The target is the bacterial DNA-binding protein HU-beta.

Target sequence: MNKQDLIVAVAQQADIPKSVAGKAVDALIETVTGALKAGDTVALVGFGSFGVKERAARTGRNPQTGKAIEISAKKIPGFTPGKGLKDSVNG

Starting binder sequence: SDEERARQAIFRGIFRVIERSDNPLKVSVFGFLAMLVAFGNQRALKQVRGKYRELARKTKNPEIRRILEEYVRMLEARIAANEQ

Predicted structure:
Amino acid sequence: MNKQDLIVAVAQQADIPKSVAGKAVDALIETVTGALKAGDTVALVGFGSFGVKERAARTGRNPQTGKAIEISAKKIPGFTPGKGLKDSVNG
Amino acid sequence: SDEERARQAIFRGIFRVIERSDNPLKVSVFGFLAMLVAFGNQRALKQVRGKYRELARKTKNPEIRRILEEYVRMLEARIAANEQ
């Protein structure tokens, strides 16, 4: 399922025009992106949350040369499923 | 305006989904989506809060009631912040 398929499904389930559903889906994507850039989270109660994990800077090893290398800190966006979603998928 | 008409169409569709659904996950996602559409418009935030209070009182599903009540608390906090 791609973005367009999602828009069609939302429009169908809510009985609204696809153009209107498309605006709502775009707003969701933009809001999640902006919140995560700001260091915030987005929580959908019972479903799950979008957030950012930070991987600390560390010293690693070049597997080809065996020499130490610096691995920089990185922000990793992710989704944490809620209990309701986990149970539904396995249900 | 065209924006206001679109917002109200989204609200009507989403509120219908929430009212007819016995699926807490669907209520969670669609309920959040309506809140996003209301962000930035104090009148729309109050409209969604009022509707969620009504739907929370009417639903016989305790998990759906819990979700809507939590969304009401989030809406109340946002409305209060905008009035400060």

All structures and binding outcomes here are computed predictions, not measurements.

## Mutant 1

Problem: In the starting binder, the first baseline, Ala9 in helix 1 grazes the target's Ile16, and Leu36 in helix 2 rests against target Leu28 and Thr31. What do A9H and L36W do?

Solution: They are predicted to diminish binding greatly. No reliable bound structure emerges, so contacts cannot explain why.

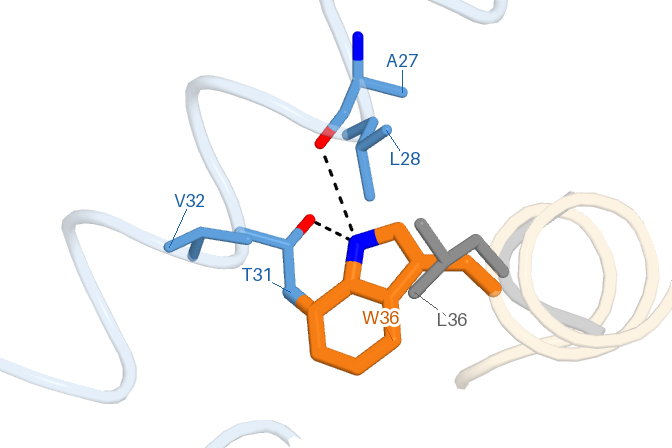
L36W is shown with the old side chain gray, the new one orange, and target residues, including Leu28 and Thr31, blue. Here and below, any dashes link polar atoms that lie close in one sampled model; the text follows the consensus of the predictions, so the two can differ.

## Mutant 2

Problem: The binder's Ala6, in helix 1, brushes target Val20, while its loop residue Phe39 has no lasting contact. How do A6D and F39R fare?

Solution: The pair is predicted to boost binding greatly and enters the baseline. Asp6 forms a salt bridge with target Lys23, and Arg39 grazes target Thr31. Charge pairing plausibly helps, though neither swap is tested alone.

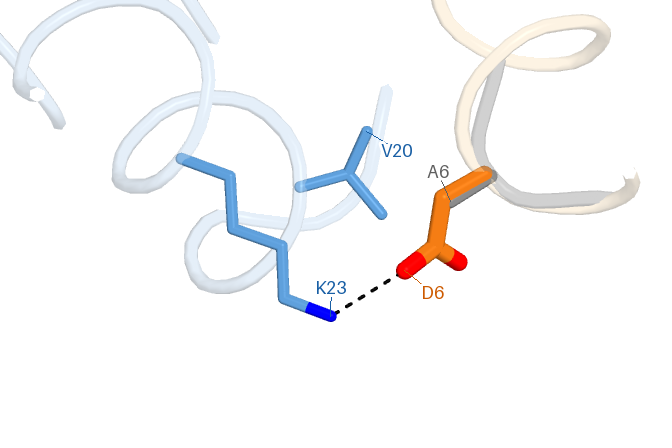
A6D appears with target Val20 and Lys23.

## Mutant 3

Problem: Tyr71, in binder helix 4, lies against target Val45. What follows from Y71I?

Solution: This mutant is a poorer predicted binder and is dropped. Ile71 makes no stable contact, probably because it lacks the ring's reach.

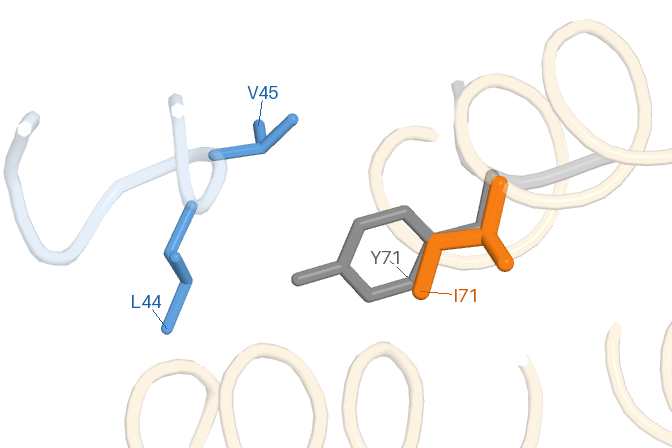
Y71I appears with target Leu44 and Val45.

## Mutant 4

Problem: Leu25, in binder helix 2, nestles against target Phe47, Gly84 and Leu85, while binder Tyr71 meets target Val45. What about L25A with Y71F?

Solution: These swaps are predicted to weaken binding sharply. Ala25 reaches only target Gly46 and Phe47, Phe71 loses steady contact, and binder Arg16 and Glu70 lose contacts too. Reduced nonpolar burial at either site may be responsible.

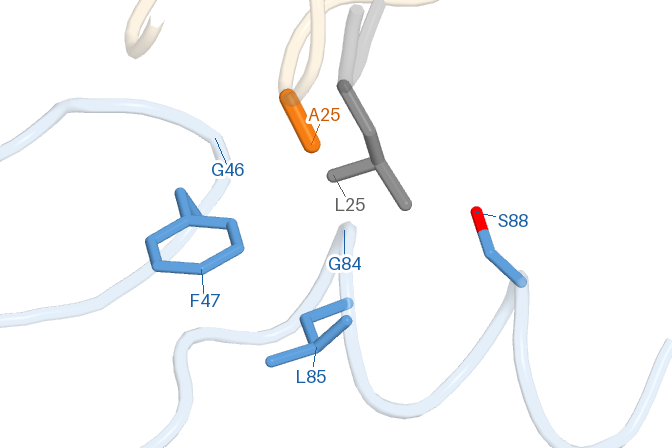
L25A is shown among target Gly46, Phe47, Gly84 and Leu85.

## Mutant 5

Problem: In binder helix 2, Val29 touches target Leu44 and Phe47, and Leu36 touches target Leu28 and Thr31. What do V29F and L36Y do?

Solution: The result is a far poorer predicted binder, with no dependable model of the complex. The added rings may crowd the interface.

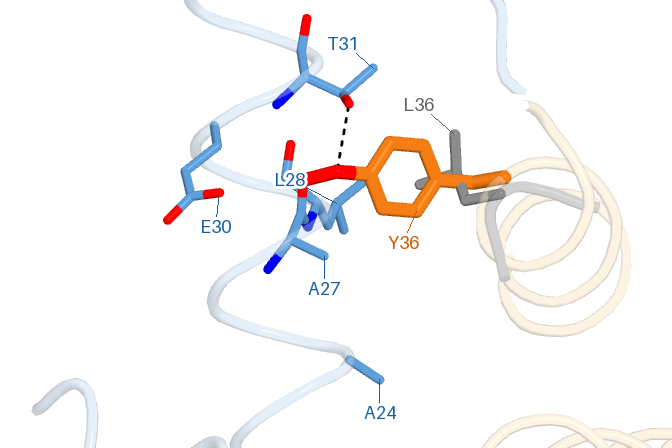
L36Y appears with target Ala27, Leu28 and Thr31.

## Mutant 6

Problem: Lys26, in binder helix 2, skims target Gln13, and binder Tyr71 leans on target Val45. How do K26R and Y71M compare?

Solution: They are predicted to diminish binding severely. The binder cannot be placed reliably, leaving the cause open.

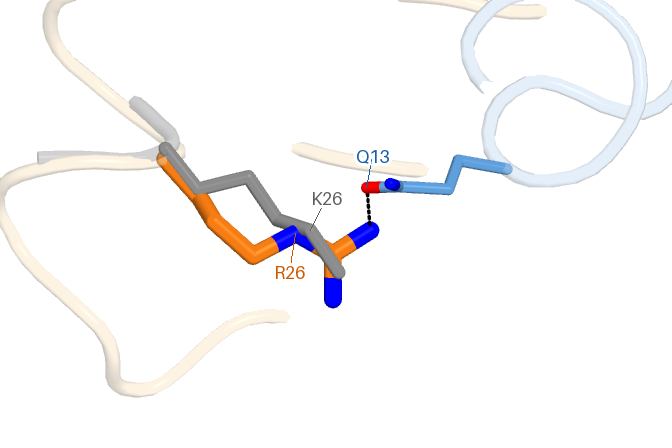
K26R is shown beside target Gln13.

## Mutant 7

Problem: Binder Leu25 contacts target Phe47, Gly84 and Leu85. What does L25V do alone?

Solution: It is predicted to weaken binding greatly. Val25 keeps the first two contacts but misses Leu85, and binder Tyr71 slips off target Val45. Leucine's length seems necessary to span this patch.

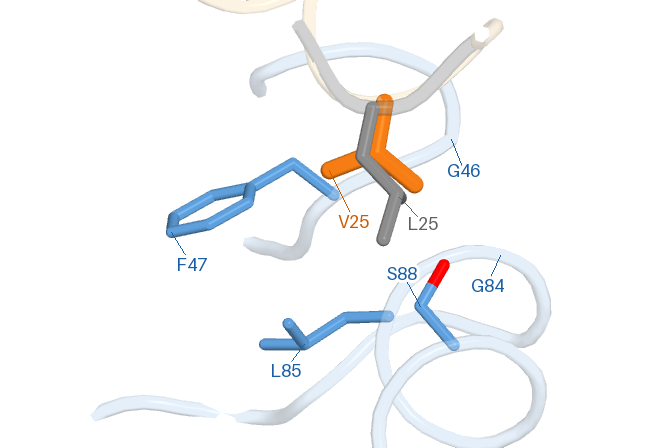
L25V appears with target Phe47, Gly84 and Leu85.

## Mutant 8

Problem: The binder's Ile10 (helix 1) and Ile67 (helix 4) rest on target Val20 and Val45, respectively. What happens with I10R and I67L?

Solution: This is a much poorer predicted binder, without a trustworthy bound arrangement. A charge on a nonpolar surface could be costly, but the swaps' effects cannot be separated.

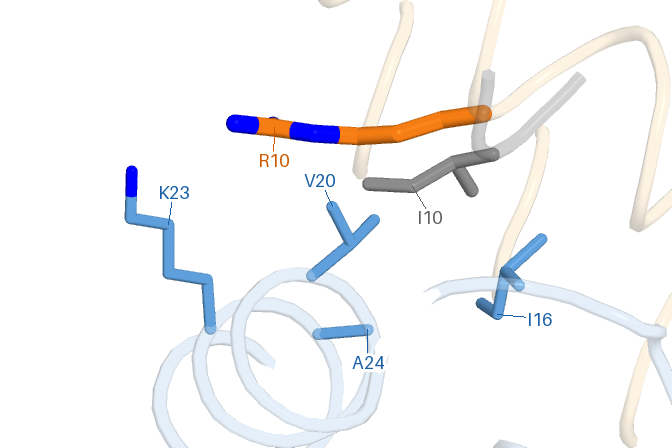
I10R is shown with target Ile16, Val20, Lys23 and Ala24.

## Mutant 9

Problem: Binder Ala9 scarcely reaches target Ile16, and Leu33, in binder helix 2, sits against target Ala24. What do A9M and L33M do?

Solution: They are predicted to strengthen binding, and both join the baseline. Met9 covers target Pro17 and Val20, while Met33 keeps target Ala24, which binder Ile10 now also touches. The wider nonpolar contact probably helps, though neither swap can take sole credit.

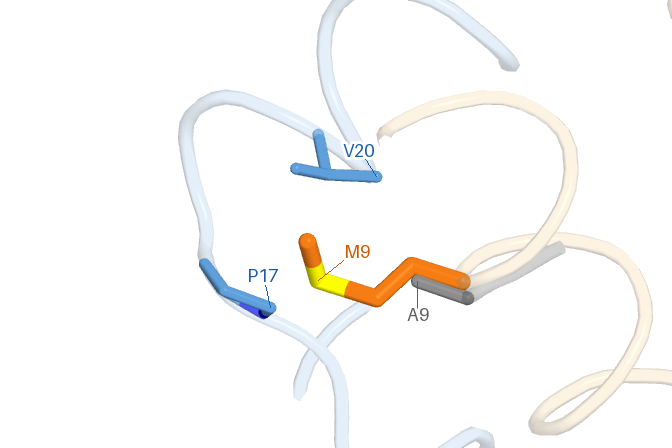
A9M appears with target Pro17 and Val20.

## Mutant 10

Problem: Arg16, in binder helix 1, hydrogen bonds to the backbone of target Ala14. What is the effect of R16K?

Solution: Predicted binding is essentially unchanged, so the baseline keeps Arg16. Lys16 finds no steady partner, while binder Leu36 gains target Ala27. The hydrogen bond apparently contributes little.

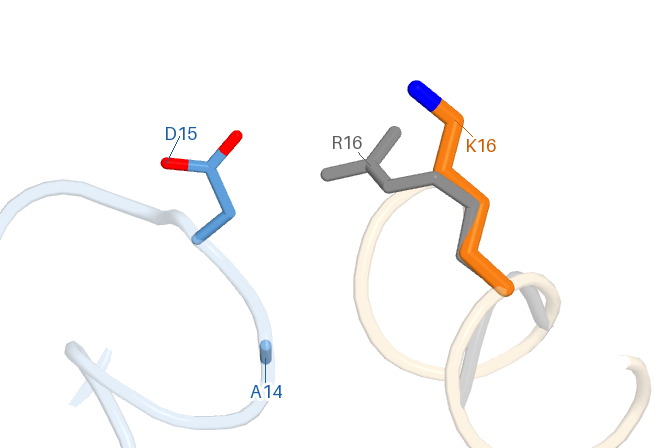
R16K is shown near target Ala14 and Asp15.

## Mutant 11

Problem: Binder Ile10 touches target Val20 and Ala24, and Phe32, in binder helix 2, lies against target Leu28, Val42 and Leu44. How do I10W and F32Q fare?

Solution: Together they are predicted to diminish binding greatly, and no convincing complex forms. Tryptophan may be too bulky, or polar glutamine may be ill suited to the hydrophobic patch.

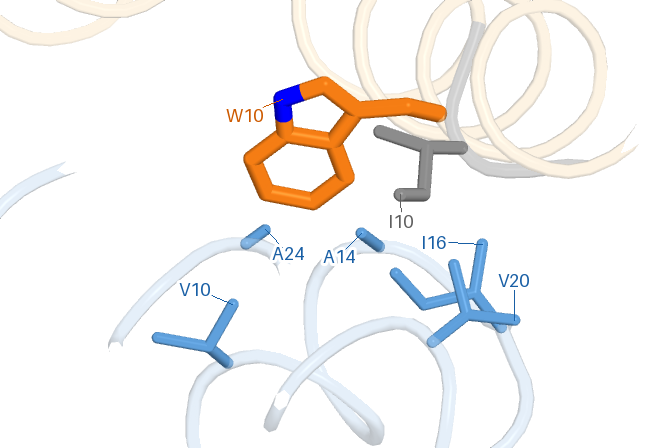
I10W appears with target Ile16, Val20 and Ala24.

## Mutant 12

Problem: Gly13, in binder helix 1, grazes target Ala14 and Ile16, and Arg66, in binder helix 4, brushes target Val45. What about G13Q with R66I?

Solution: A far poorer predicted binder results, and its placement is uncertain. Glycine may allow a close approach that glutamine blocks, but R66I could also contribute.

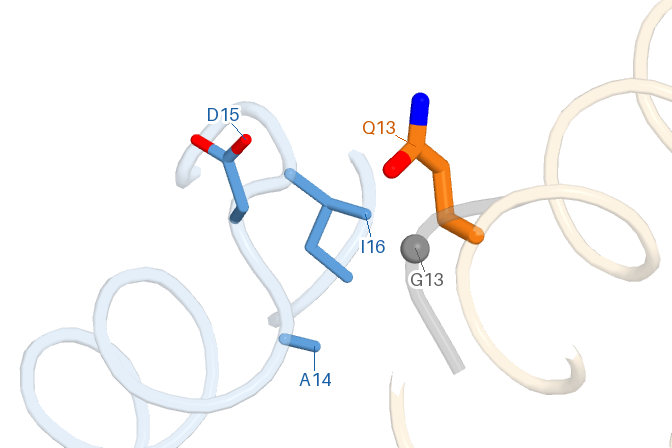
G13Q is shown with target Ala14, Asp15 and Ile16.

## Mutant 13

Problem: Binder Asp6 touches target Val20 and forms a salt bridge with target Lys23, while binder Tyr71 meets target Val45. What do D6E and Y71R do?

Solution: They are predicted to weaken binding sharply. Glu6 preserves aspartate's contacts, but Arg71 only skims target Ala43, Leu44 and Val45, and binder Ile10, Val29 and Glu70 each lose a contact. Losing tyrosine seems the likelier cause, given Y71I.

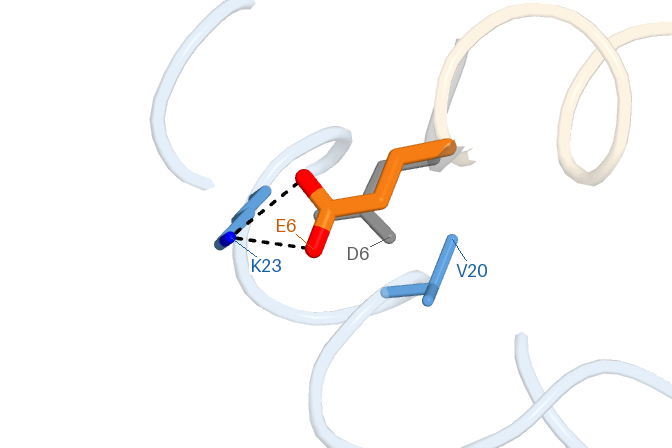
D6E appears with target Val20 and Lys23.

## Mutant 14

Problem: Binder Lys26 hydrogen bonds to target Gln13, and binder Met33 rests on target Ala24. What follows from K26L and M33W?

Solution: The mutant is a much poorer predicted binder. Leu26 touches Gln13 without the hydrogen bond. Trp33 contacts target Val10, Ala24, Val25 and Leu28 and hydrogen bonds to Ala24's backbone, yet binder Asp6, Ile10 and Val37 lose contacts. The large ring may gain ground at its neighbors' expense, though its effect is not isolated.

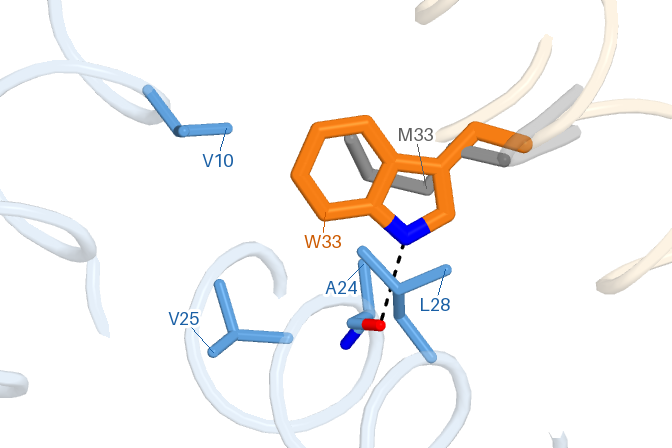
M33W is shown among target Val10, Ala24, Val25 and Leu28.

## Mutant 15

Problem: Binder Ile10 lies against target Val20 and Ala24, and binder Lys26 hydrogen bonds to target Gln13. How do I10Y and K26H compare?

Solution: The pair is predicted to diminish binding greatly. Tyr10 adds target Ile16, but binder Met9 loses Val20, and His26 hardly reaches Gln13. Crowding or the missing hydrogen bond could be responsible.

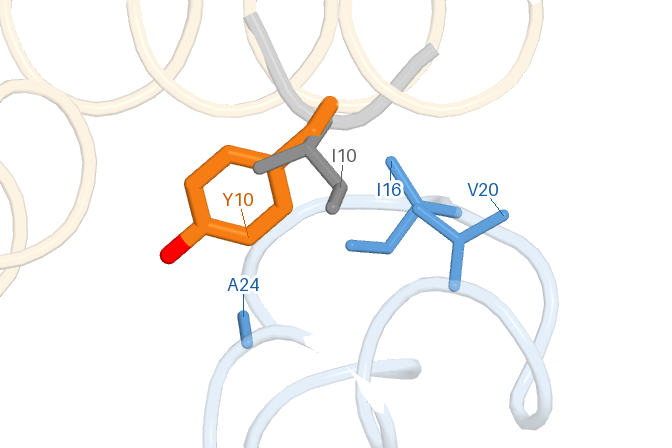
I10Y appears with target Ile16, Val20 and Ala24.

## Mutant 16

Problem: Binder Leu36 sits against target Leu28 and Thr31. What does L36Y do by itself?

Solution: It is predicted to weaken binding severely. Tyr36 retains only Thr31, and binder Lys26 loses its hydrogen bond to target Gln13. The ring is probably too large to settle against this target helix.

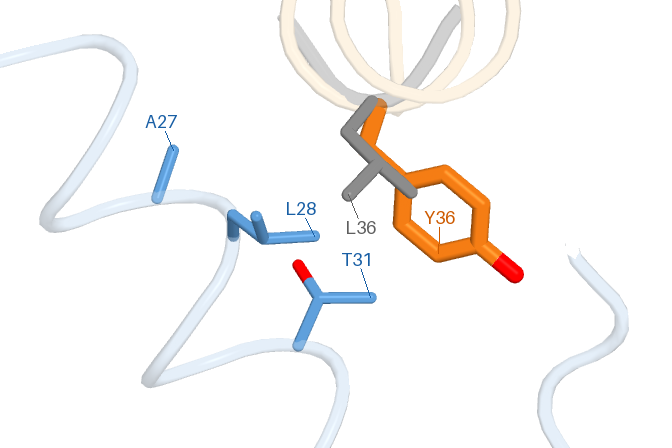
L36Y is shown beside target Ala27, Leu28 and Thr31.

## Mutant 17

Problem: Binder Asp6 touches target Val20 and pairs with target Lys23, while binder Arg66 grazes target Val45. What happens with D6F and R66L?

Solution: They yield a far poorer predicted binder. Phe6 touches both of aspartate's partners but cannot form the salt bridge, Leu66 has no lasting contact, and binder Lys26 loses its hydrogen bond. The lost charge pair is a plausible, unproven cause.

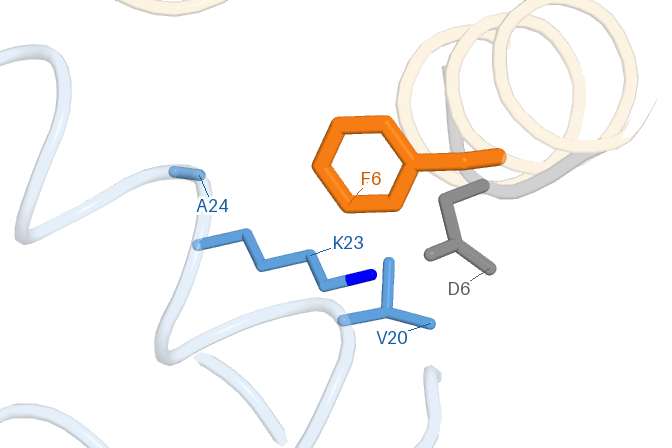
D6F appears with target Val20, Lys23 and Ala24.

## Mutant 18

Problem: Binder Ile10 rests on target Val20 and Ala24. What is the effect of I10L?

Solution: Predicted binding stays about level, and the baseline retains Ile10. Leu10 holds both contacts, although binder Met9 loses Val20. A nonpolar side chain of the same size appears to serve equally well.

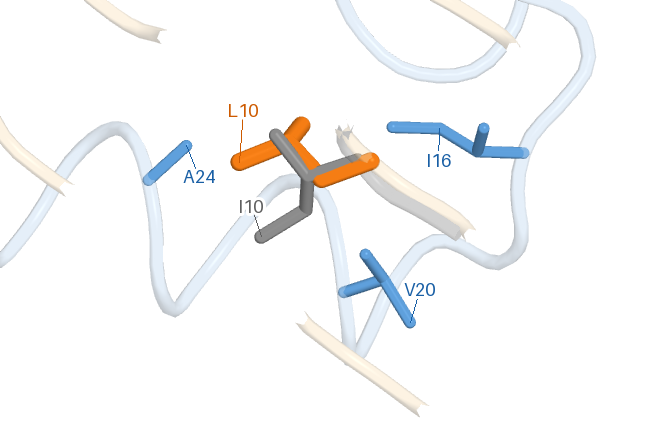
I10L is shown with target Ile16, Val20 and Ala24.

## Mutant 19

Problem: Binder Leu36 contacts target Leu28 and Thr31. How does L36A fare?

Solution: The swap is predicted to boost binding greatly and joins the baseline. Ala36 meets target Ala27 and Thr31. Binder Phe32 and Met33 gain target Thr31 and Val10, respectively, and binder Ser28 hydrogen bonds to the backbone of target Leu44, although binder Lys26 and Val29 each lose a contact. A small side chain probably lets helix 2 seat more snugly, consistent with the tyrosine and tryptophan results.

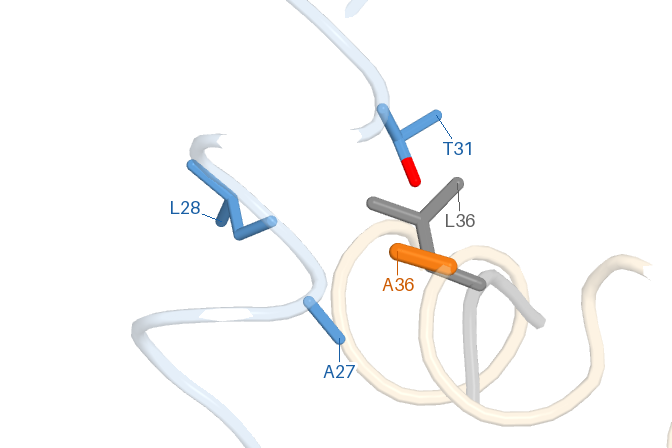
L36A appears with target Ala27, Leu28 and Thr31.

## What the predictions favor

Mutant 19, carrying A6D, A9M, L33M, L36A and F39R, is the best overall and a far better predicted binder than the start.

Final binder sequence: SDEERDRQMIFRGIFRVIERSDNPLKVSVFGFMAMAVARGNQRALKQVRGKYRELARKTKNPEIRRILEEYVRMLEARIAANEQ

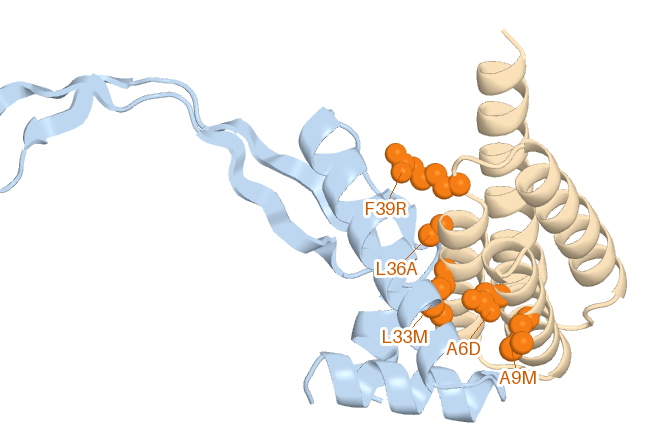
The final complex shows the target in pale blue and the binder in pale orange, with side chains that differ from the start as orange spheres.

The predictions favor a closely fitting, mostly nonpolar face. In binder helix 2, that means Leu25 spanning target Phe47, Gly84 and Leu85, Phe32 over target Leu28, Val42 and Leu44, flexible Met33 at target Val10 and Ala24, and small Ala36 against target Ala27 and Thr31. Binder Ser28 and Tyr71 add hydrogen bonds to the target backbone, with the tyrosine also covering target Val45.

In binder helix 1, they favor isoleucine or leucine at position 10. Paired swaps also support an acidic residue at 6 facing target Lys23, and methionine at 9 over target Pro17 and Val20.

They disfavor shortening binder Leu25, replacing Tyr71 or putting a ring at 36. Less certainly, since these swaps occur only in pairs, they also argue against extra bulk at binder positions 10, 13, 29 and 33, and a polar side chain at 32.